# Nanobody substitutions against a Brochothrix PH domain protein

The target is the bacterial Pleckstrin homology domain-containing protein from Brochothrix thermosphacta.

Target sequence: MSTLKALNDSKSEGLEKILHTINHLSSSNIHIRKHLEVSHRQSFTIYDMLSDAKIGSITANYQADTITIQSQVHSDIRLYTITEPKDYLKLLFYLSDIK

Starting nanobody (both chains numbered sequentially): QVQLQESGGGLVQAGGSLRLSCAASGTTFSINAMGWYRQAPGKERELVASIIRNGRTAYADSVKGRFTISRDNAKNTVYLQMNSLKPEDTAVYYCAVRRYSGSVSGDSTLYWGQGTQVTVSS

Co-folded model of the target and the binder:
Amino acid sequence: MSTLKALNDSKSEGLEKILHTINHLSSSNIHIRKHLEVSHRQSFTIYDMLSDAKIGSITANYQADTITIQSQVHSDIRLYTITEPKDYLKLLFYLSDIK
Amino acid sequence: QVQLQESGGGLVQAGGSLRLSCAASGTTFSINAMGWYRQAPGKERELVASIIRNGRTAYADSVKGRFTISRDNAKNTVYLQMNSLKPEDTAVYYCAVRRYSGSVSGDSTLYWGQGTQVTVSS
Repeated sequence: MSTLKALNDSKSEGLEKILHTINHLSSSNIHIRKHLEVSHRQSFTIYDMLSDAKIGSITANYQADTITIQSQVHSDIRLYTITEPKDYLKLLFYLSDIK
Repeated sequence: QVQLQESGGGLVQAGGSLRLSCAASGTTFSINAMGWYRQAPGKERELVASIIRNGRTAYADSVKGRFTISRDNAKNTVYLQMNSLKPEDTAVYYCAVRRYSGSVSGDSTLYWGQGTQVTVSS
């Protein structure tokens, strides 16, 4: 756990900056909070800011360098592979446009 | 801590109008969601209307078309324009604001006003 925890922490910084950015956007319809960290995976819950209802989840897999986003409202699943900083832009655009 | 100052309640004849106001103060952090709830005697508190920073709104079905929520982000103030009032709108109306932390590790906090009485006579 401690070695895997250190690896997870090293990789999580970029993702968390994107999610913090989403949470601060005045145009955002959502608020994102951490949920669980198990092994090399970190989950987050997506809440609708208006209703405070859970409307989706984000799962980061730090060994596979993937991020999966599930929307329970739209039954939409998106998978992103993050190999360089610019790959986060697609994630940012998707999350900022959730209605 | 967030402090809420409500105003605008009172007694009005059926068919009349009232405008409620609630100003939030006490922090520099943005308030993401603001709204109005109401509670009649012997009933559960219910959402009347809510609005977020980008202007999206939600209304209880019972007030749609009659009530309008709006906000002034510069003043952190939320308004409820209540038109075509009915006796069944009689309740204590509570301002509520939800402040979200920007941090994914942070939590949200819900703050309530003291309530203002709205009485609609037939």

Every structure and binding verdict here comes from computation, not experiment.

## 1. Candidate Y100->H + V104->L

In the binder's CDR3, Y100 lay against target H31 and M49, hydrogen-bonding to D52 and the M49 backbone. V104 touched target E16, L19, I32, K34 and F44.

The variant showed better predicted binding and became the reference. H100 traded tyrosine's hydrogen bonds for one to target H31 and also reached N23. L104 kept the backbone pairing with target K34, gaining H20 while losing side-chain contact with K34 and F44. Leucine may fit better between the target's helix and strand, though either substitution could explain the gain.

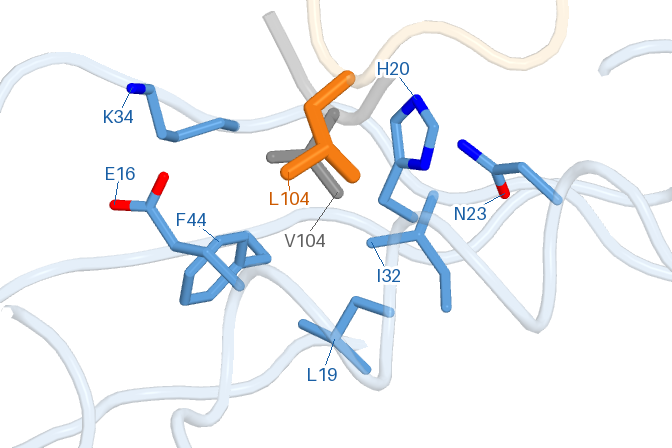
V104->L near target L19, H20 and I32, with the old side chain gray, the new one orange and target residues blue. Dashes in these pictures mark polar contacts in a single prediction; the text goes by what most predictions agree on, which may be fewer bonds.

## 2. Candidate G35->F + R98->H + G102->M

Binder G35, in CDR1, grazed target L50. In CDR3, R98 hydrogen-bonded to the backbone of target M49 and L50, and the G102 backbone bonded to N23.

As far as predicted binding went, this combination was severely detrimental. The pose shifted: F35 and H98 met target D52, M102 moved to H20 and H24, and binder A33 lost M49 and L50. Bulk replacing the glycines may have displaced the binder.

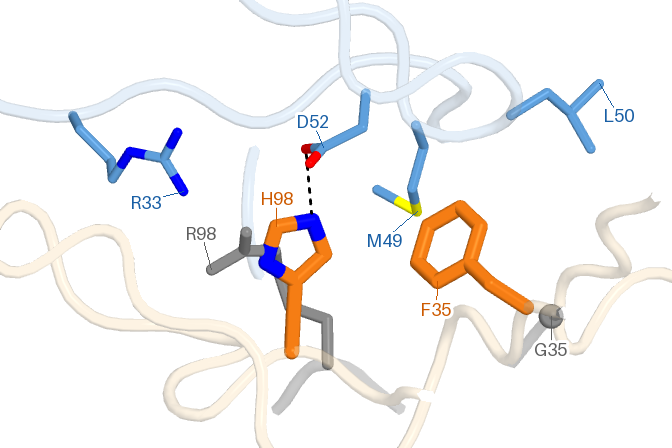
R98->H and G35->F near target M49, L50 and D52, with the old binder laid onto the new pose.

## 3. Candidate S103->N + L104->D

In CDR3, the S103 backbone bonded to target N23, while L104 nestled among E16, L19, H20 and I32.

Engineered into the reference, the pair greatly loosened predicted binding. No reliable pose emerged. Aspartate would put a negative charge beside hydrophobic side chains and acidic E16, a plausible but unisolated cause.

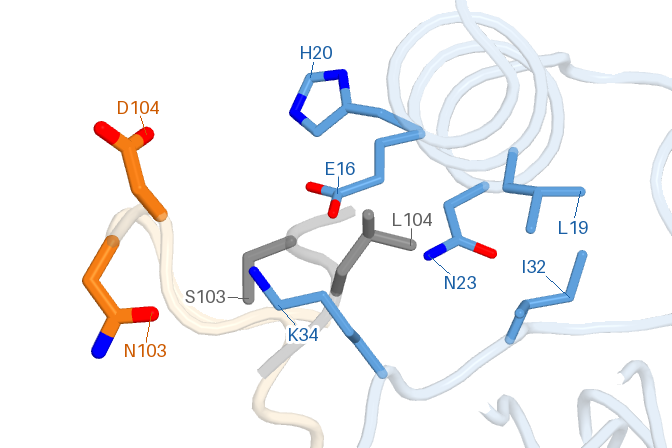
L104->D and S103->N near target L19, N23 and I32, with the variant laid onto the reference pose.

## 4. Candidate A33->G + V97->A + G102->Y

A33 in CDR1 rested against target M49 and L50. In CDR3, V97 brushed L50 and the G102 backbone bonded to N23.

Within the binder, these changes sharply decreased predicted affinity. G33 only skimmed the target, A97 had no steady contact, and the Y102 backbone bonded to target H20 instead. Binder H100 also lost its bond to H31. As with methionine, a large residue at 102 may have pushed CDR3 out of place.

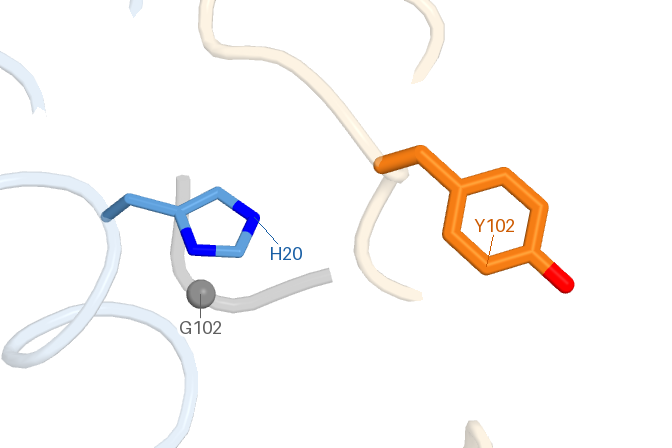
G102->Y near target H20, with the old binder laid onto the new pose.

## 5. Candidate I52->F + L104->T

I52 in CDR2 lay along the target's S27, S28 and N29 loop, and L104 sat between its helix and strand.

The variant showed much poorer predicted binding. F52 kept target N29 but exchanged the serines for M49. T104 retained the K34 backbone pairing, yet its side chain touched only L19. Threonine was probably too small and polar to replace leucine, although phenylalanine may also have cost something.

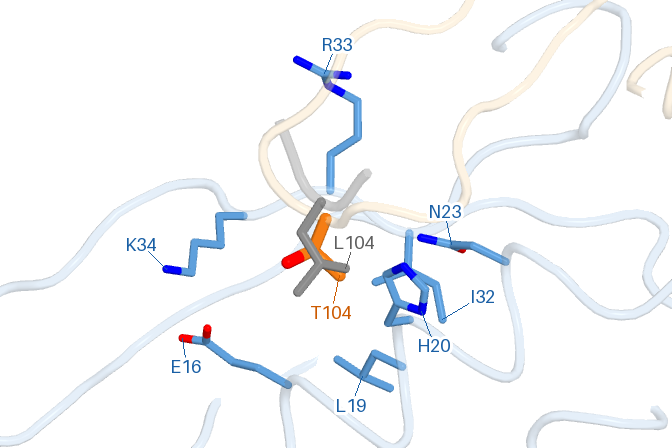
L104->T near target E16, L19, H20 and I32.

## 6. Candidate N54->L + S103->D

N54 in CDR2 touched target S26 and S27, pairing backbones with S26. The binder's S103 backbone bonded to target N23.

For predicted binding, the pair was detrimental. L54 reproduced asparagine's contacts, whereas D103 lost the N23 bond and only grazed the target. That made aspartate the likelier culprit, perhaps because it disturbed the CDR3 backbone.

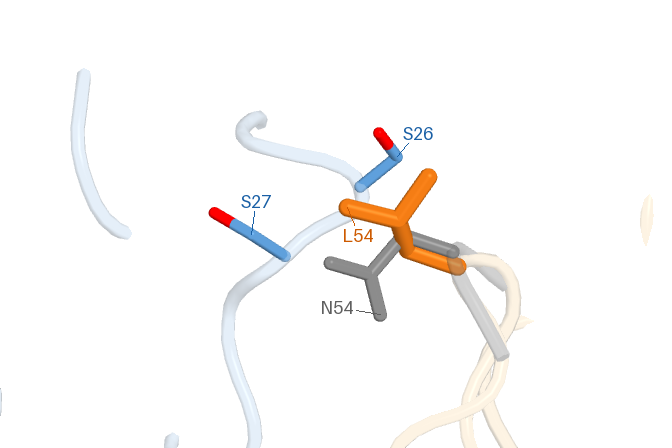
N54->L beside target S26 and S27.

## 7. Candidate I52->L + N54->D + L110->F

Binder I52 and N54 together covered the target loop from S26 to N29. L110 in CDR3 had marginal contact with target L50.

Introduced into the reference, these substitutions greatly weakened modelled binding. L52 moved toward target M49 and L50, D54 bonded to N29 instead of S26, and F110 made no lasting contact. CDR2 appeared to have slipped off the serines.

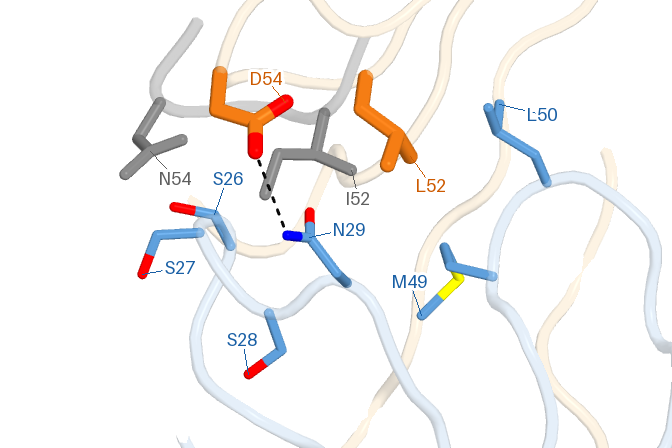
I52->L and N54->D near target S26 to N29, M49 and L50.

## 8. Candidate F29->S + N32->R + N54->G

In CDR1, F29 had no steady target contact and N32 touched target M49. Binder N54 lay against target S26 and S27.

These changes increased the binder's predicted affinity, and the candidate became the reference. R32 kept target M49 while reaching H24 and hydrogen-bonding to the N23 backbone. G54 preserved the S26 backbone pairing without a side chain, and S29 still had no steady contact. Arginine's reach to the helix was the most visible explanation, but it was not tested alone.

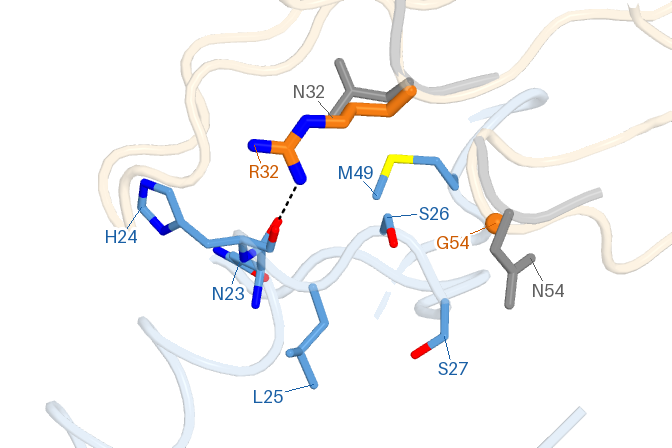
N32->R and N54->G near target N23, H24, S26 and M49.

## 9. Candidate R32->F + R98->V

Binder R32 spanned target N23, H24 and M49. R98 hydrogen-bonded to the backbone of target M49 and L50 and, in this reference, formed a salt bridge with D52.

The variant showed far poorer predicted binding. It could not be placed confidently. Neither new side chain can donate hydrogen bonds or pair with a carboxylate, which probably mattered.

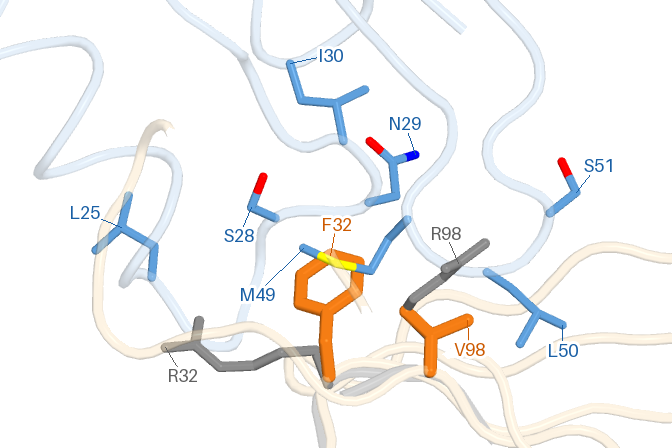
R32->F and R98->V near target L25, M49 and L50, with the variant laid onto the reference pose.

## 10. Candidate R32->F + R53->K + R98->M

Binder R32 reached the target helix, R53 in CDR2 leaned on target S26, and R98 held the loop from M49 to D52.

In terms of predicted binding, the trio was strongly detrimental. No dependable pose was found. Methionine offers much of arginine's length without its charged tip, hinting that length was not enough at 98, though F32 and K53 confounded the comparison.

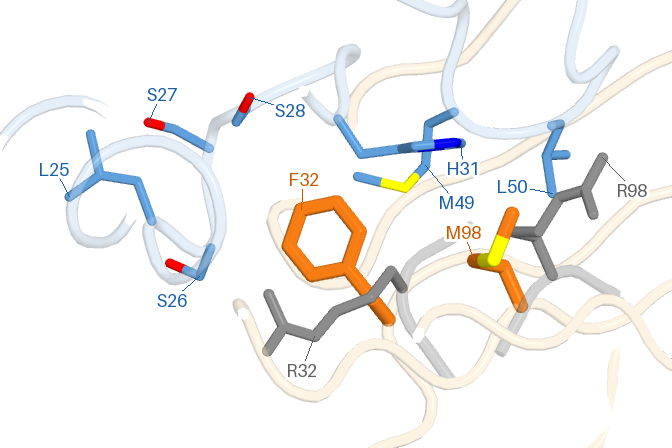
R32->F and R98->M near target S26, H31, M49 and L50.

## 11. Candidate R32->N + I52->Y + L104->R

Binder R32 bonded to the target's N23 backbone, I52 lined S27 to N29, and L104 sat against L19 and I32.

Built into the reference, the set loosened predicted binding dramatically. N32 touched only target M49, Y52 left the serines and bonded to D48, and R104 merely brushed H20, without the K34 pairing. Earlier references had tolerated N32, so the other substitutions probably did most of the damage.

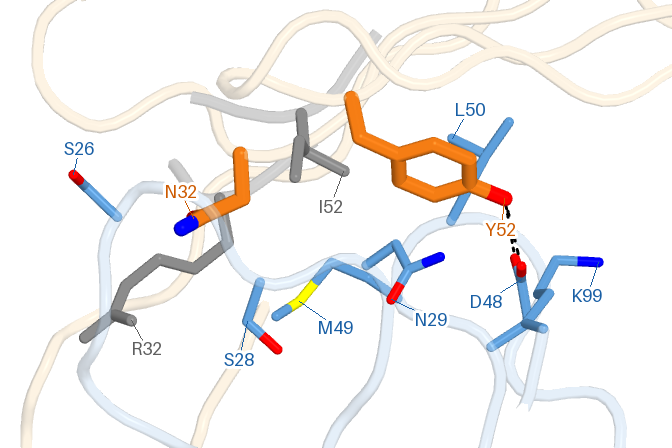
I52->Y and R32->N near target S28, N29, D48 and M49.

## 12. Candidate S50->D + R98->H

S50 in CDR2 touched target L50, and binder R98 gripped the same loop through backbone hydrogen bonds and the D52 salt bridge.

Within the binder, the pair decreased predicted affinity. D50 kept target L50 but sat near the like-charged D48. H98 retained the M49 backbone bond, losing the L50 bond and the salt bridge. Added repulsion and lost attraction probably both contributed along this acidic loop.

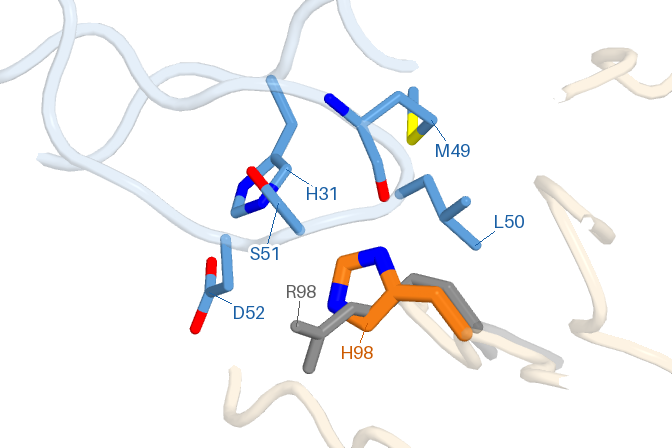
R98->H near target H31, M49, L50 and D52.

## 13. Candidate R98->F + L104->K

These CDR3 residues held separate sites, R98 at target M49, L50 and D52, and L104 around L19 and I32.

The variant showed much weaker predicted binding. Its pose was too uncertain to read contacts from. Both sites were plausibly mismatched, with charge removed from an acidic one and added to a largely hydrophobic one.

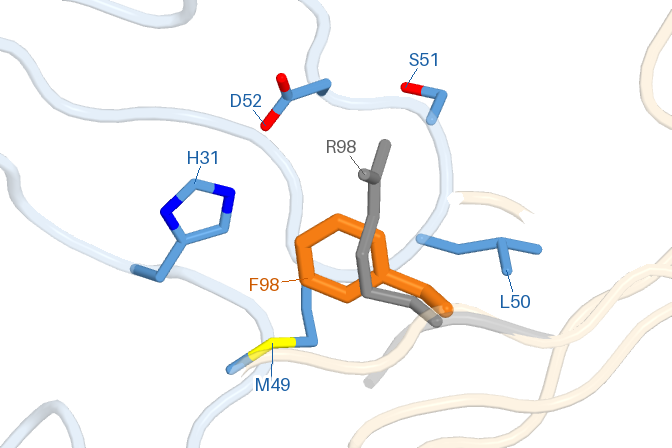
R98->F near target M49, L50 and D52, with the variant laid onto the reference pose.

## 14. Candidate R32->Y + M34->Y + L104->W

In CDR1, R32 bridged the target helix and M49, while M34 scarcely reached target L50. Binder L104 contacted target E16, L19, H20 and I32.

As far as expected binding went, these substitutions were highly detrimental. No trustworthy pose resulted. The rings may have crowded the interface or, at the usually buried position 34, the nanobody's own core.

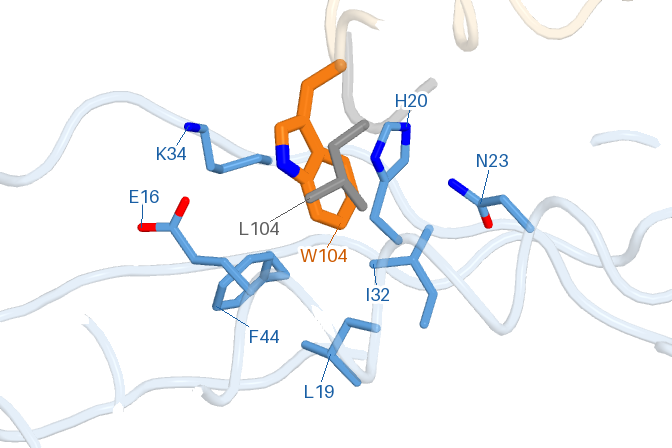
L104->W near target L19, H20, I32 and F44.

## 15. Candidate I52->L + S103->D + L104->Y

Binder I52 touched target S27 to N29, the S103 backbone bonded to N23, and L104 paired backbones with K34.

Placed in the reference, the trio greatly loosened modelled binding. L52 again left the serines and D103 again lost its bond. Y104 touched more of the target, including R33 and F44, and bonded to the E16 and H20 backbone, but gave up the K34 pairing. Those extra contacts apparently could not offset the lost backbone bonds.

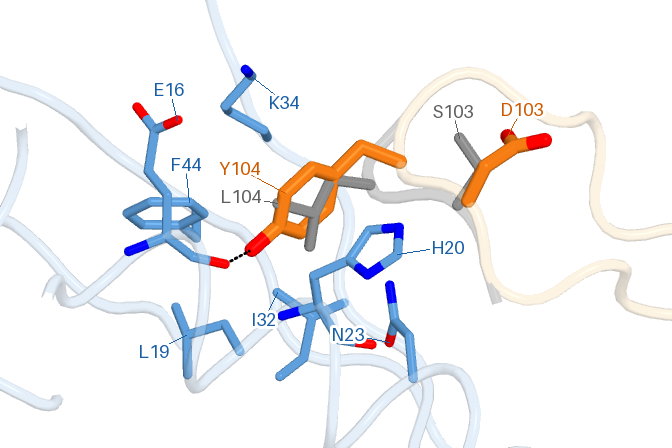
L104->Y and S103->D near target H20, N23, K34 and F44.

## 16. Candidate G35->V + R53->Q + S103->L

Binder G35 lay just within reach of target L50, R53 touched S26, and the S103 backbone bonded to N23.

Together, these changes steeply decreased predicted affinity. The binder had no convincing pose, so contacts could not explain the loss. Enlarging 35 or 103 had accompanied losses before, suggesting limited room.

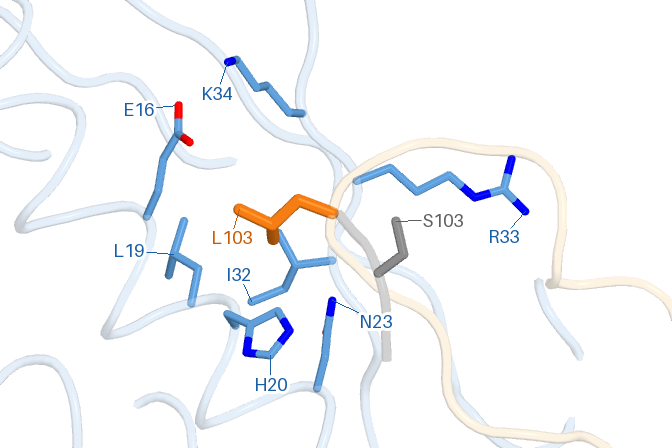
S103->L near target H20, N23 and I32.

## What this target wants from a binder

The best design was candidate 8, carrying F29->S + N32->R + N54->G + Y100->H + V104->L. Its predicted binding was far better than the start's, with a moderately confident interface.

Final sequence: QVQLQESGGGLVQAGGSLRLSCAASGTTSSIRAMGWYRQAPGKERELVASIIRGGRTAYADSVKGRFTISRDNAKNTVYLQMNSLKPEDTAVYYCAVRRHSGSLSGDSTLYWGQGTQVTVSS

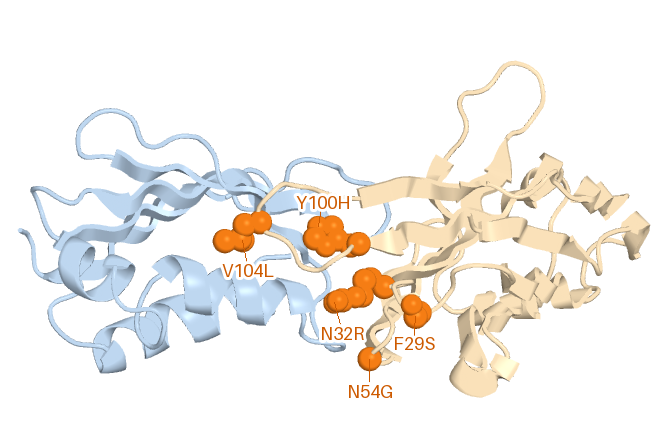
The whole final complex, with the target pale blue, the binder pale orange and side chains differing from the start as orange spheres.

Substitutions always came in groups, so individual preferences remained inferences. In CDR3, the predictions favored a medium aliphatic residue, leucine, at 104, lying against target L19 and I32 with its backbone paired to K34. They also favored small G102 and S103 beside target N23, histidine at 100 against H31, and arginine at 98 for the M49 and L50 backbone and acidic D52.

In CDR1 and CDR2, they favored arginine at 32 to reach the target helix and isoleucine at 52 along S27 to N29. Glycine sufficed at 54, where the S26 bond used the backbone. Binder A33, Y37 and S50 lined target L50, and R56 bonded to S27, N29 and S96, although Y37 and R56 were never varied.

The predictions argued against charged, small polar or aromatic residues at binder position 104, larger side chains at 35, 102 or 103, replacing I52 or R98, aromatics at 32, and negative charge near target D48.